A nanobody against a bacterial DUF1330 domain-containing protein

The site on this bacterial DUF1330 domain-containing protein posed a problem of mixed chemistry. Aromatic rings, charges of both signs and a strand with available backbone groups lay close together, so a binder had to cover nonpolar surface while accommodating polar neighbors. Nothing here was measured: every structure and every effect on binding was a computed prediction.

Target sequence: MKSYVLGLLYMDNWDWYEKYYPATAKLIDEHGGKYLASGVKPDMKEGNEQPSAYVLLEFPDLASAQNWYQDPKYQSLKDLRMTGGRSEIYIIPGGV

Starting nanobody (VHH) sequence: EVQLVESGGGLVQAGGSLRLSCVASGIDVEKNYMAWYRQPPGNERDWVATIIDDSTRYADSVKGRFTVSRDNAKNTLYLQMNSLEPEDTATYYCWDNSNRIWGQGTLVTVSS

Predicted complex (target, then binder):
Amino acid sequence: MKSYVLGLLYMDNWDWYEKYYPATAKLIDEHGGKYLASGVKPDMKEGNEQPSAYVLLEFPDLASAQNWYQDPKYQSLKDLRMTGGRSEIYIIPGGV
Amino acid sequence: EVQLVESGGGLVQAGGSLRLSCVASGIDVEKNYMAWYRQPPGNERDWVATIIDDSTRYADSVKGRFTVSRDNAKNTLYLQMNSLEPEDTATYYCWDNSNRIWGQGTLVTVSS
């Protein structure tokens, strides 16, 4: 059963992005993940806080998504991303 | 289908200027993470500039000489290149990071 990661980003700056993205994309790939969608200012239909950006990842299973997020190599990248603002990161089991 | 088409490359003398364009279809450049890369002859692709929403960032080698911008009405990304040097000679590529798509590239040759 595939698993997904939804990231909603609320950023004050993007100074971290060029160091963060290549290393993070490589690490996601090493855990079997792939990007399904990403961009800025998603079209908010309901709610009251506009995300600066969004990302949707797919992993082959829940364990792969959890292992990626807990990977020691990701912890410094996560810290780097947090210098730009706050994020809401969700690991979502697949299937309905 | 997402498509990026670069133009504006050519031969220019050192100290000169060029403006590159990247016309996009199938996406909104305003809504995506957009960048310029370049590949000097015989070398790897190097990052040049990024525009995310209203934030711009530049490689140290081009800071103060190059400016990335976009025209949302024309769905076009620009790279204004000033004070060109022979080491700026490369094929320049538009990159849509959100969809992981490259353009075809446009060649810039800077002669001394």

Residues were numbered sequentially along each chain, without an antibody numbering scheme. On the target, Tyr17, Glu18 and Tyr21 were helical, Tyr35 and Ser38 to Val40 lay in strands, and Trp14, Asp15 and Lys41 lay in loops. Each candidate was compared with the parent sequence, meaning the best design up to that point. All changes were made in the binder.

1. Asp28Ile in CDR1, together with Ser98Asn in CDR3, was predicted to destabilize the complex. Neither residue at position 28 made steady contact with the target. Asn98 kept the serine's hydrogen bond to the backbone of target Ser38 and added another to that residue, but binder Asn97 lost its bond to target Tyr21. The larger amide may have disturbed the loop, although the two changes could not be separated.

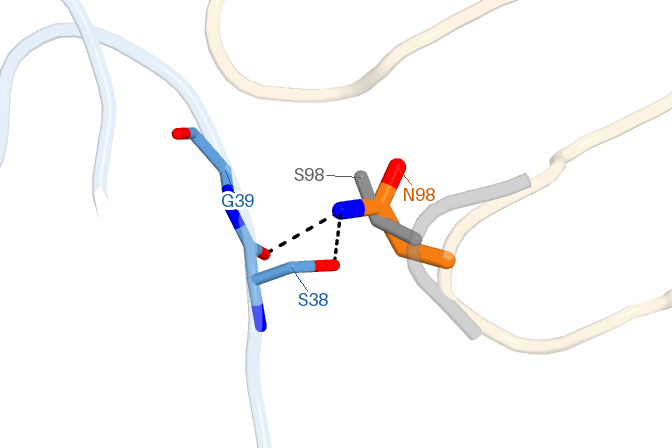
Ser98Asn beside target Ser38 and Gly39, with the old side chain in gray, the new one in orange and target residues in blue. In every panel, a dashed line is a polar contact in that particular model; the discussion ignores those that don't recur across predictions.

2. With Ser98Arg alone, predicted affinity decreased sharply. The hydrogen bond to the backbone of target Ser38 disappeared, and the arginine merely rested against that residue. A long, charged side chain was probably hard to accommodate so near the strand.

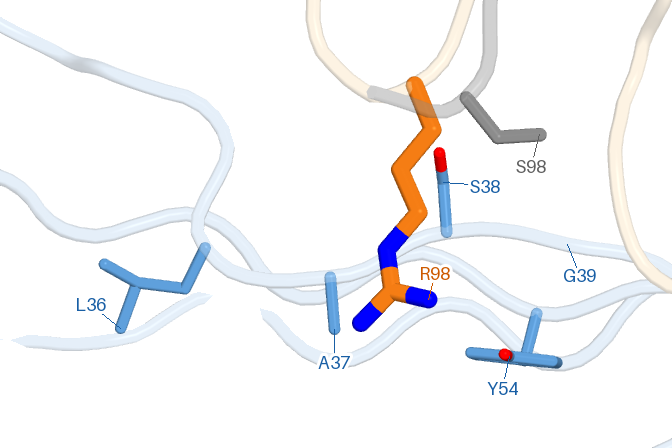
Ser98Arg with target Leu36 to Gly39 and Tyr54.

3. Ser98Gln also weakened the modelled interaction, though less severely. Glutamine preserved the hydrogen bond to the backbone of target Ser38 and lay against that residue. Keeping the bond was therefore not enough, which suggested that the added bulk carried a cost.

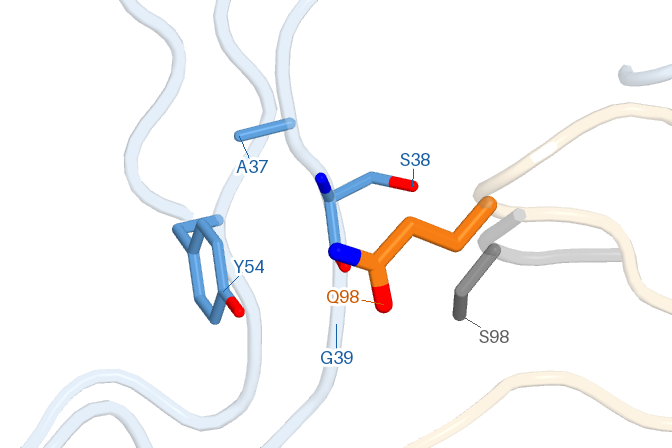
Ser98Gln with target Ala37, Ser38, Gly39 and Tyr54.

4. Combining Lys31Glu in CDR1 with Asp53Glu in CDR2 was predicted to destabilize the complex greatly. In the parent sequence, Lys31 had paired its backbone with that of target Val40 and hydrogen-bonded to the backbone of target Lys41, while Asp53 formed a salt bridge with the same lysine. The candidate could not be placed reliably on the target, so its contacts and the share of each change remained unknown.

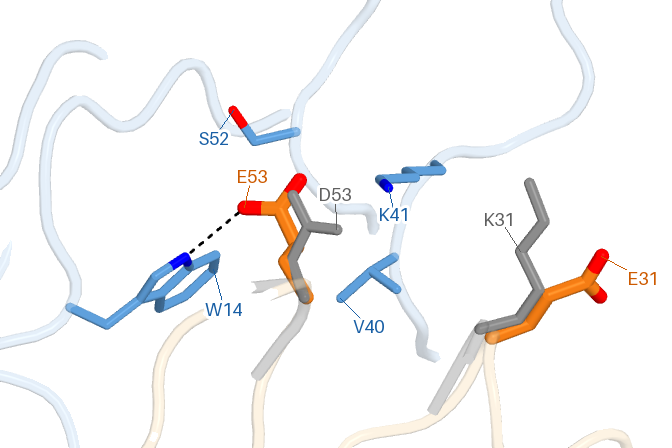
Lys31Glu and Asp53Glu with target Trp14, Val40, Lys41 and Ser52.

5. Tyr33Val, in CDR1, increased predicted affinity. The tyrosine had touched target Trp14, Tyr17, Gly39, Val40 and Ala53, whereas valine kept only the contact with Tyr17. The backbone of binder Ser98, however, gained a hydrogen bond to target Ser38. A compact hydrophobic residue may have let the binder settle better against the strand. This candidate became the parent sequence.

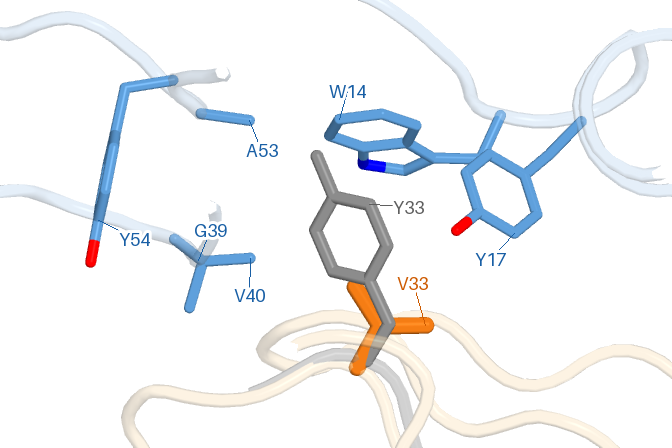
Tyr33Val among target Trp14, Tyr17, Gly39, Val40, Ala53 and Tyr54.

6. The modelled interaction grew stronger again with Val33Ile and, in CDR2, Arg57Ile. Ile33 stayed against target Tyr17. Arg57 had touched target Trp14 and held Asp15 through a salt bridge and a bond to its backbone; Ile57 met Tyr17 instead. Binder Thr50 likewise traded its hydrogen bond to target Glu18 for contact with Tyr17, and the new Ser98 backbone bond was lost. Better covering of the aromatic ring plausibly outweighed these polar losses. Both changes were carried forward.

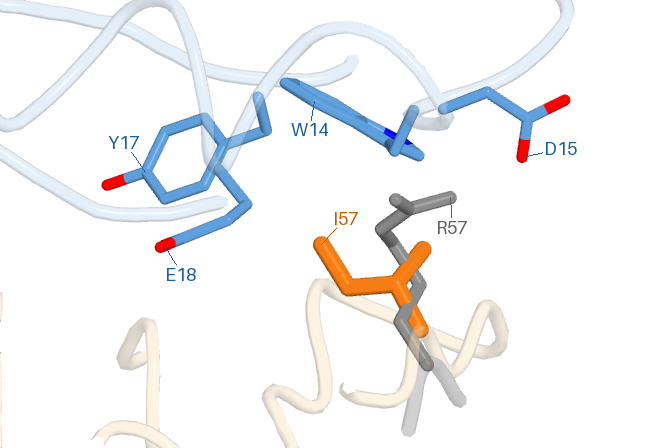
Arg57Ile with target Trp14, Asp15, Tyr17 and Glu18.

7. Asp53Ser left predicted affinity essentially unchanged, and the parent sequence was retained. Serine still touched target Val40 but gave up the salt bridge to target Lys41. Binder Glu30 formed one in its place, while binder Arg70 brought a like charge near the lysine. One acidic partner seemed able to stand in for another.

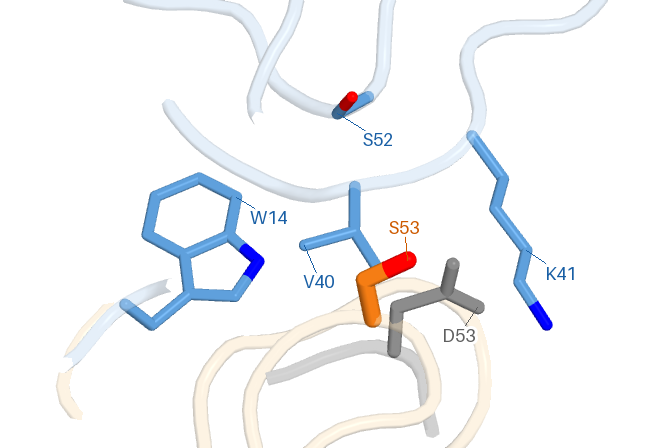
Asp53Ser with target Trp14, Val40, Lys41 and Ser52.

8. Lys31Tyr with Asn97Met, in CDR3, made no appreciable difference to the modelled interaction and was not adopted. Tyr31 kept the backbone pairing with target Val40 and lay against target Lys41, which gained a salt bridge to binder Glu30. Methionine touched target Tyr17 but could not reproduce the asparagine's hydrogen bonds to Tyr17 and Tyr21. Either both changes were neutral or their effects cancelled.

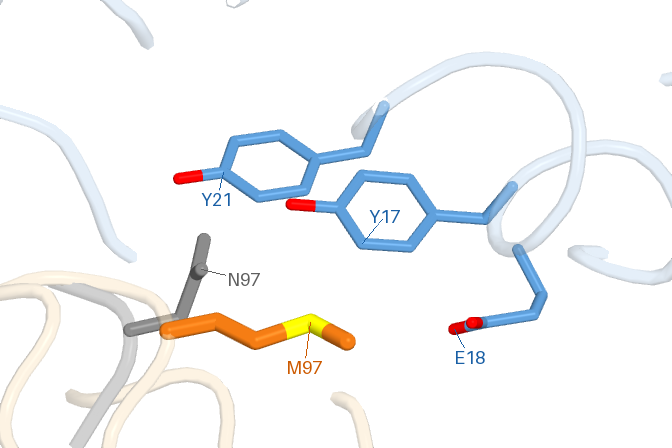
Asn97Met with target Tyr17, Glu18 and Tyr21.

9. Restoring the original residue through Ile33Tyr was predicted to destabilize the complex. Where isoleucine had met target Tyr17, the ring again spread across Trp14, Tyr17, Gly39, Val40 and Ala53, and binder Thr50 recovered its bond to target Glu18. As in candidate 5, broader contact did not mean a better fit, perhaps because the ring crowded the space or buried its hydroxyl without a partner.

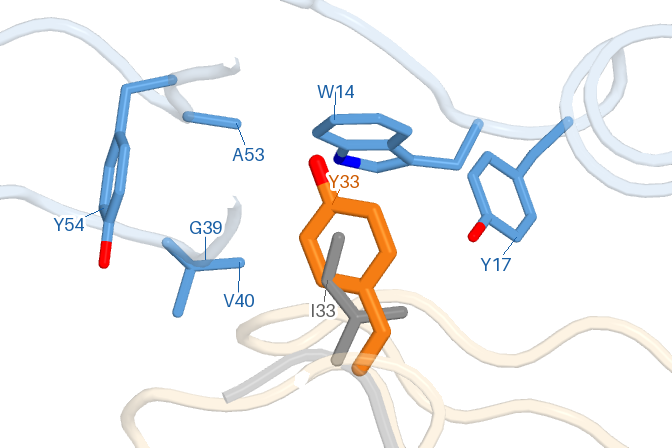
Ile33Tyr among target Trp14, Tyr17, Gly39, Val40, Ala53 and Tyr54.

10. On its own, Lys31Tyr was predicted to stabilize the complex, and it entered the parent sequence. The backbone pairing with target Val40 persisted, while the hydrogen bond to the backbone of target Lys41 gave way to contact between the ring and that residue. Binder Glu30 again formed a salt bridge with Lys41. The ring probably covered the lysine's aliphatic stem while removing a nearby positive charge. By comparison, Asn97Met appeared to have cancelled this benefit in candidate 8.

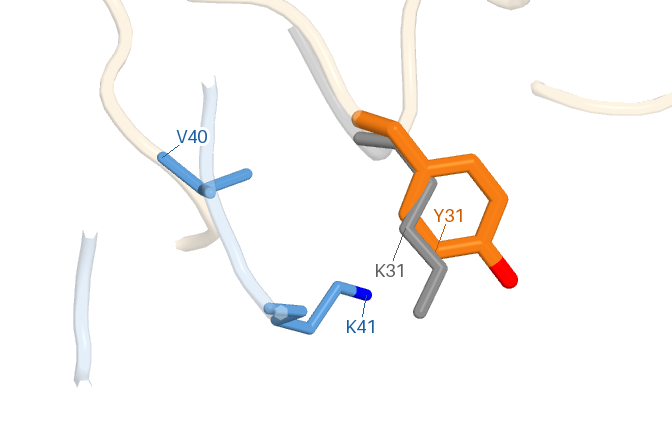
Lys31Tyr beside target Val40 and Lys41.

11. Predicted affinity fell when Tyr31Arg was combined with Ser98Thr. Arg31 kept the pairing with target Val40 but, like the original lysine, bonded to the backbone of target Lys41 in place of the ring contact. Thr98 only grazed target Ser38 and Gly39, losing the serine's hydrogen bonds. Binder Asn97 also lost its bond to target Tyr21, and binder Arg100 left target Tyr35. A new salt bridge from binder Asp54 to Lys41 evidently did not compensate, and either change could have been responsible.

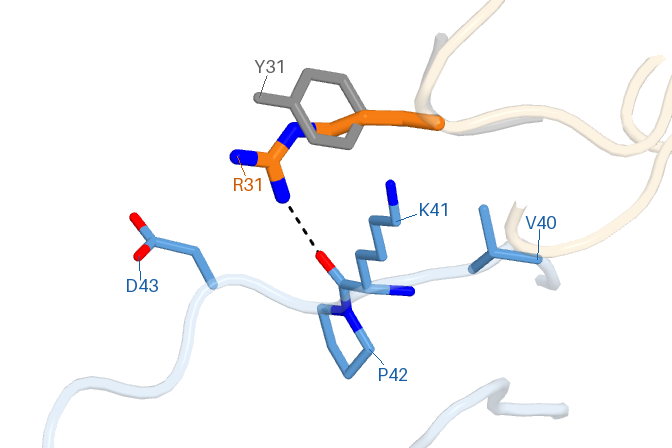
Tyr31Arg with target Val40, Lys41, Pro42 and Asp43.

12. Ser55Val in CDR2, paired with Ser98Asn, gave a weaker modelled interaction. Valine turned a marginal contact with target Trp14 into a fuller one. Asn98 still bonded to the backbone of target Ser38, but its own backbone no longer bonded to that residue. The resemblance to candidate 1 pointed to the asparagine, although it was never tested alone.

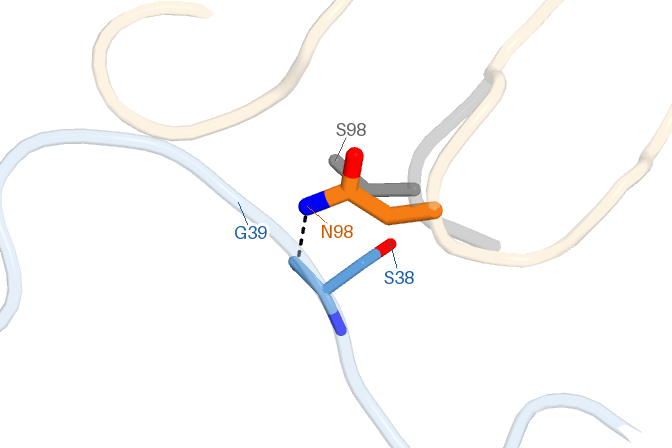
Ser98Asn beside target Ser38 and Gly39.

13. The CDR1 changes Glu30Arg and Asn32Asp together decreased predicted affinity. Position 32 remained at the fringe of target Val40, while Arg30 lost the glutamate's salt bridge and scarcely reached target Lys41. Binder Asp53 lost its bridge to Lys41 too; binder Asp54 gained one, and binder Arg70 lay close by. Reversing a charge beside the lysine was the likelier cause, though it was not isolated.

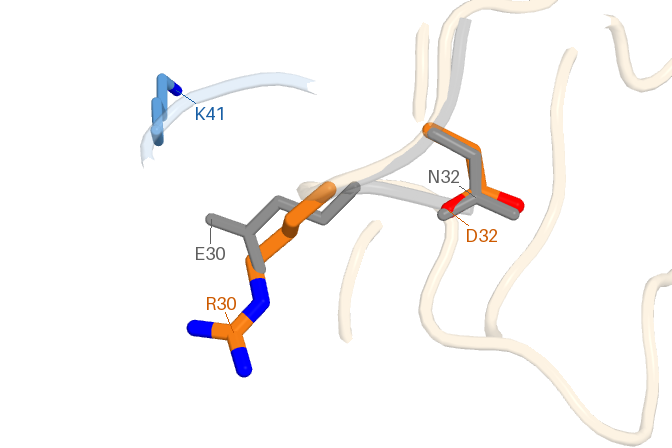
Glu30Arg and Asn32Asp near target Lys41.

14. With Ser55Phe and Ile57Thr, the modelled interaction stayed about as strong, so the parent sequence stood. Phenylalanine lay against target Trp14 and Asp15, where serine had only brushed Trp14. Ile57 had by now only light contact with target Trp14, Asp15, Tyr17 and Glu18, and threonine made no lasting contact. This edge of CDR2 seemed tolerant, unless the changes offset each other.

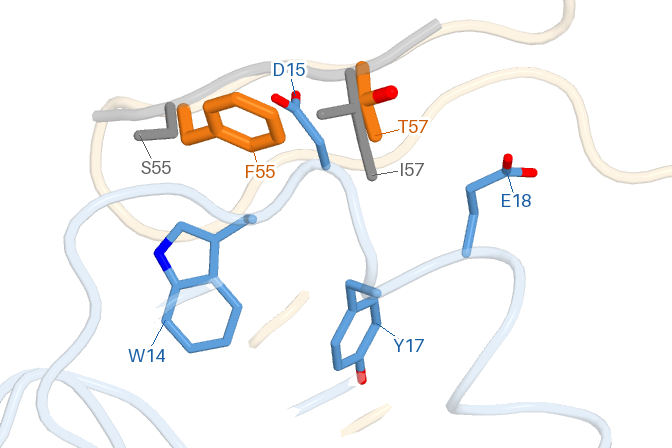
Ser55Phe and Ile57Thr with target Trp14, Asp15, Tyr17 and Glu18.

15. The reversion Ile57Arg was predicted neither to stabilize nor to destabilize the complex, and was not kept. Arginine replaced the isoleucine's light contacts with hydrogen bonds to the backbone of target Trp14 and Asp15 and a salt bridge to Asp15, and binder Thr50 bonded to target Glu18 again. These polar interactions may only have repaid the cost of displacing water. The result hinted that Val33Ile had supplied the gain in candidate 6, although the parent sequence had since changed.

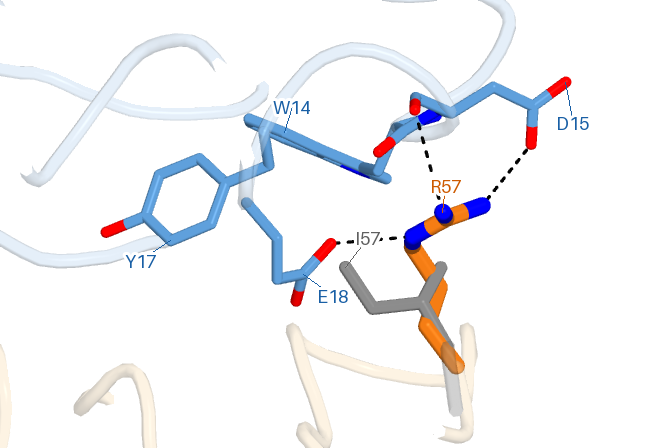
Ile57Arg with target Trp14, Asp15, Tyr17 and Glu18.

16. Ser98Gly had little effect on predicted affinity, and serine was retained. Glycine lost the hydrogen bonds to target Ser38 and hardly reached it. Since removing the side chain was tolerated, whereas glutamine had kept a bond and still fared worse, small size appeared to matter more here than hydrogen bonding.

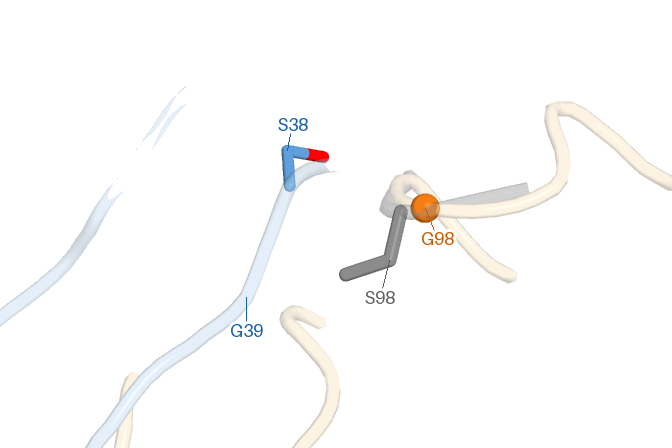
Ser98Gly beside target Ser38 and Gly39.

17. Ile52Leu in CDR2, with Ser98Asp, made the modelled interaction much weaker. Leucine kept the isoleucine's contacts with target Trp14 and Tyr17. Asp98 hydrogen-bonded to target Ser38 but lost the serine's backbone-mediated bonds, and binder Arg100 lost contact with target Tyr35. A carboxylate pressed against the strand was plausibly costly, though a penalty from leucine's different branching could not be excluded.

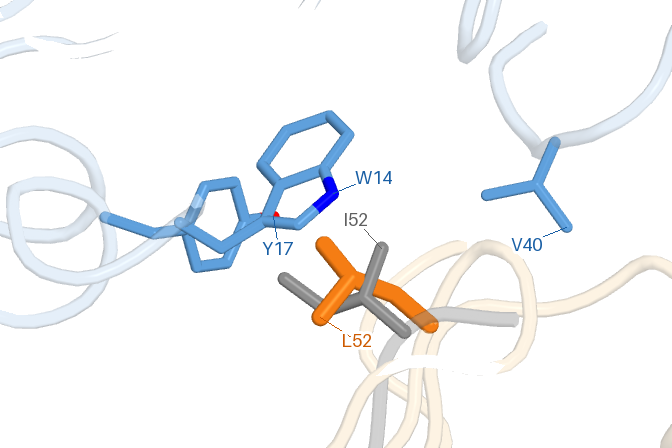
Ile52Leu with target Trp14, Tyr17 and Val40.

18. Tyr31Gly was predicted to destabilize the complex. The backbone pairing with target Val40 survived, but the ring's contact with target Lys41 went, as did binder Glu30's salt bridge and binder Ile33's contact with Val40. The tyrosine side chain thus seemed to contribute directly and to support its neighbors, and glycine's flexibility may have added to the loss.

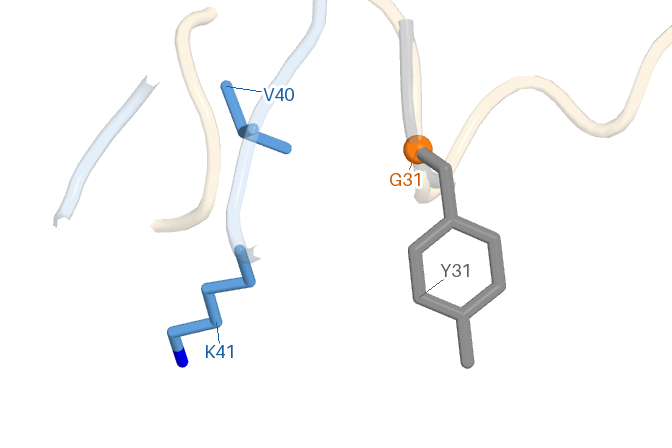
Tyr31Gly beside target Val40 and Lys41.

The best design overall was candidate 10, which differed from the start by Lys31Tyr, Tyr33Ile and Arg57Ile. Its predicted affinity was far higher than that of the starting nanobody, and its interface was modelled with confidence.

Final sequence: EVQLVESGGGLVQAGGSLRLSCVASGIDVEYNIMAWYRQPPGNERDWVATIIDDSTIYADSVKGRFTVSRDNAKNTLYLQMNSLEPEDTATYYCWDNSNRIWGQGTLVTVSS

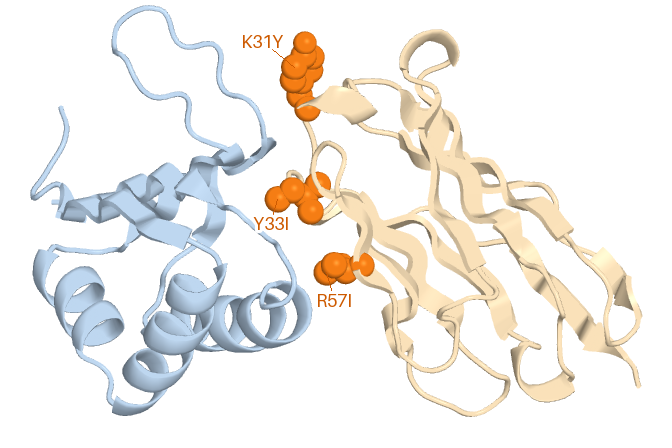
The whole final complex, with the target in pale blue, the binder in pale orange and the side chains that differ from the start as orange spheres.

The predictions favored a binder that combined compact hydrophobic contact with a close fit along the target strand. At position 33, a branched aliphatic residue against target Tyr17, and in the final design Val40, did better than tyrosine. Binder Ile52 covered target Trp14 and Tyr17, and framework Trp47 lay against target Glu18, though neither was varied alone. Position 31 paired its backbone with target Val40 and did best with a tyrosine ring against Lys41. That lysine was met by the acidic binder residues Glu30 and Asp53, of which Asp53 proved replaceable by serine.

In CDR3, the predictions favored Asn97 bonding to target Tyr17 and Tyr21, alongside Arg100, which met Tyr21 and Tyr35 and was never varied. Position 98, beside target Ser38, called for serine or glycine: every candidate with a larger residue there had lower predicted affinity. Positions 55 and 57 appeared permissive, and added contacts there brought no evident gain. The features to avoid were bulk or charge at 98, a large ring at 33 and, more tentatively, methionine at 97 or positive charge at 30 and 31, next to target Lys41.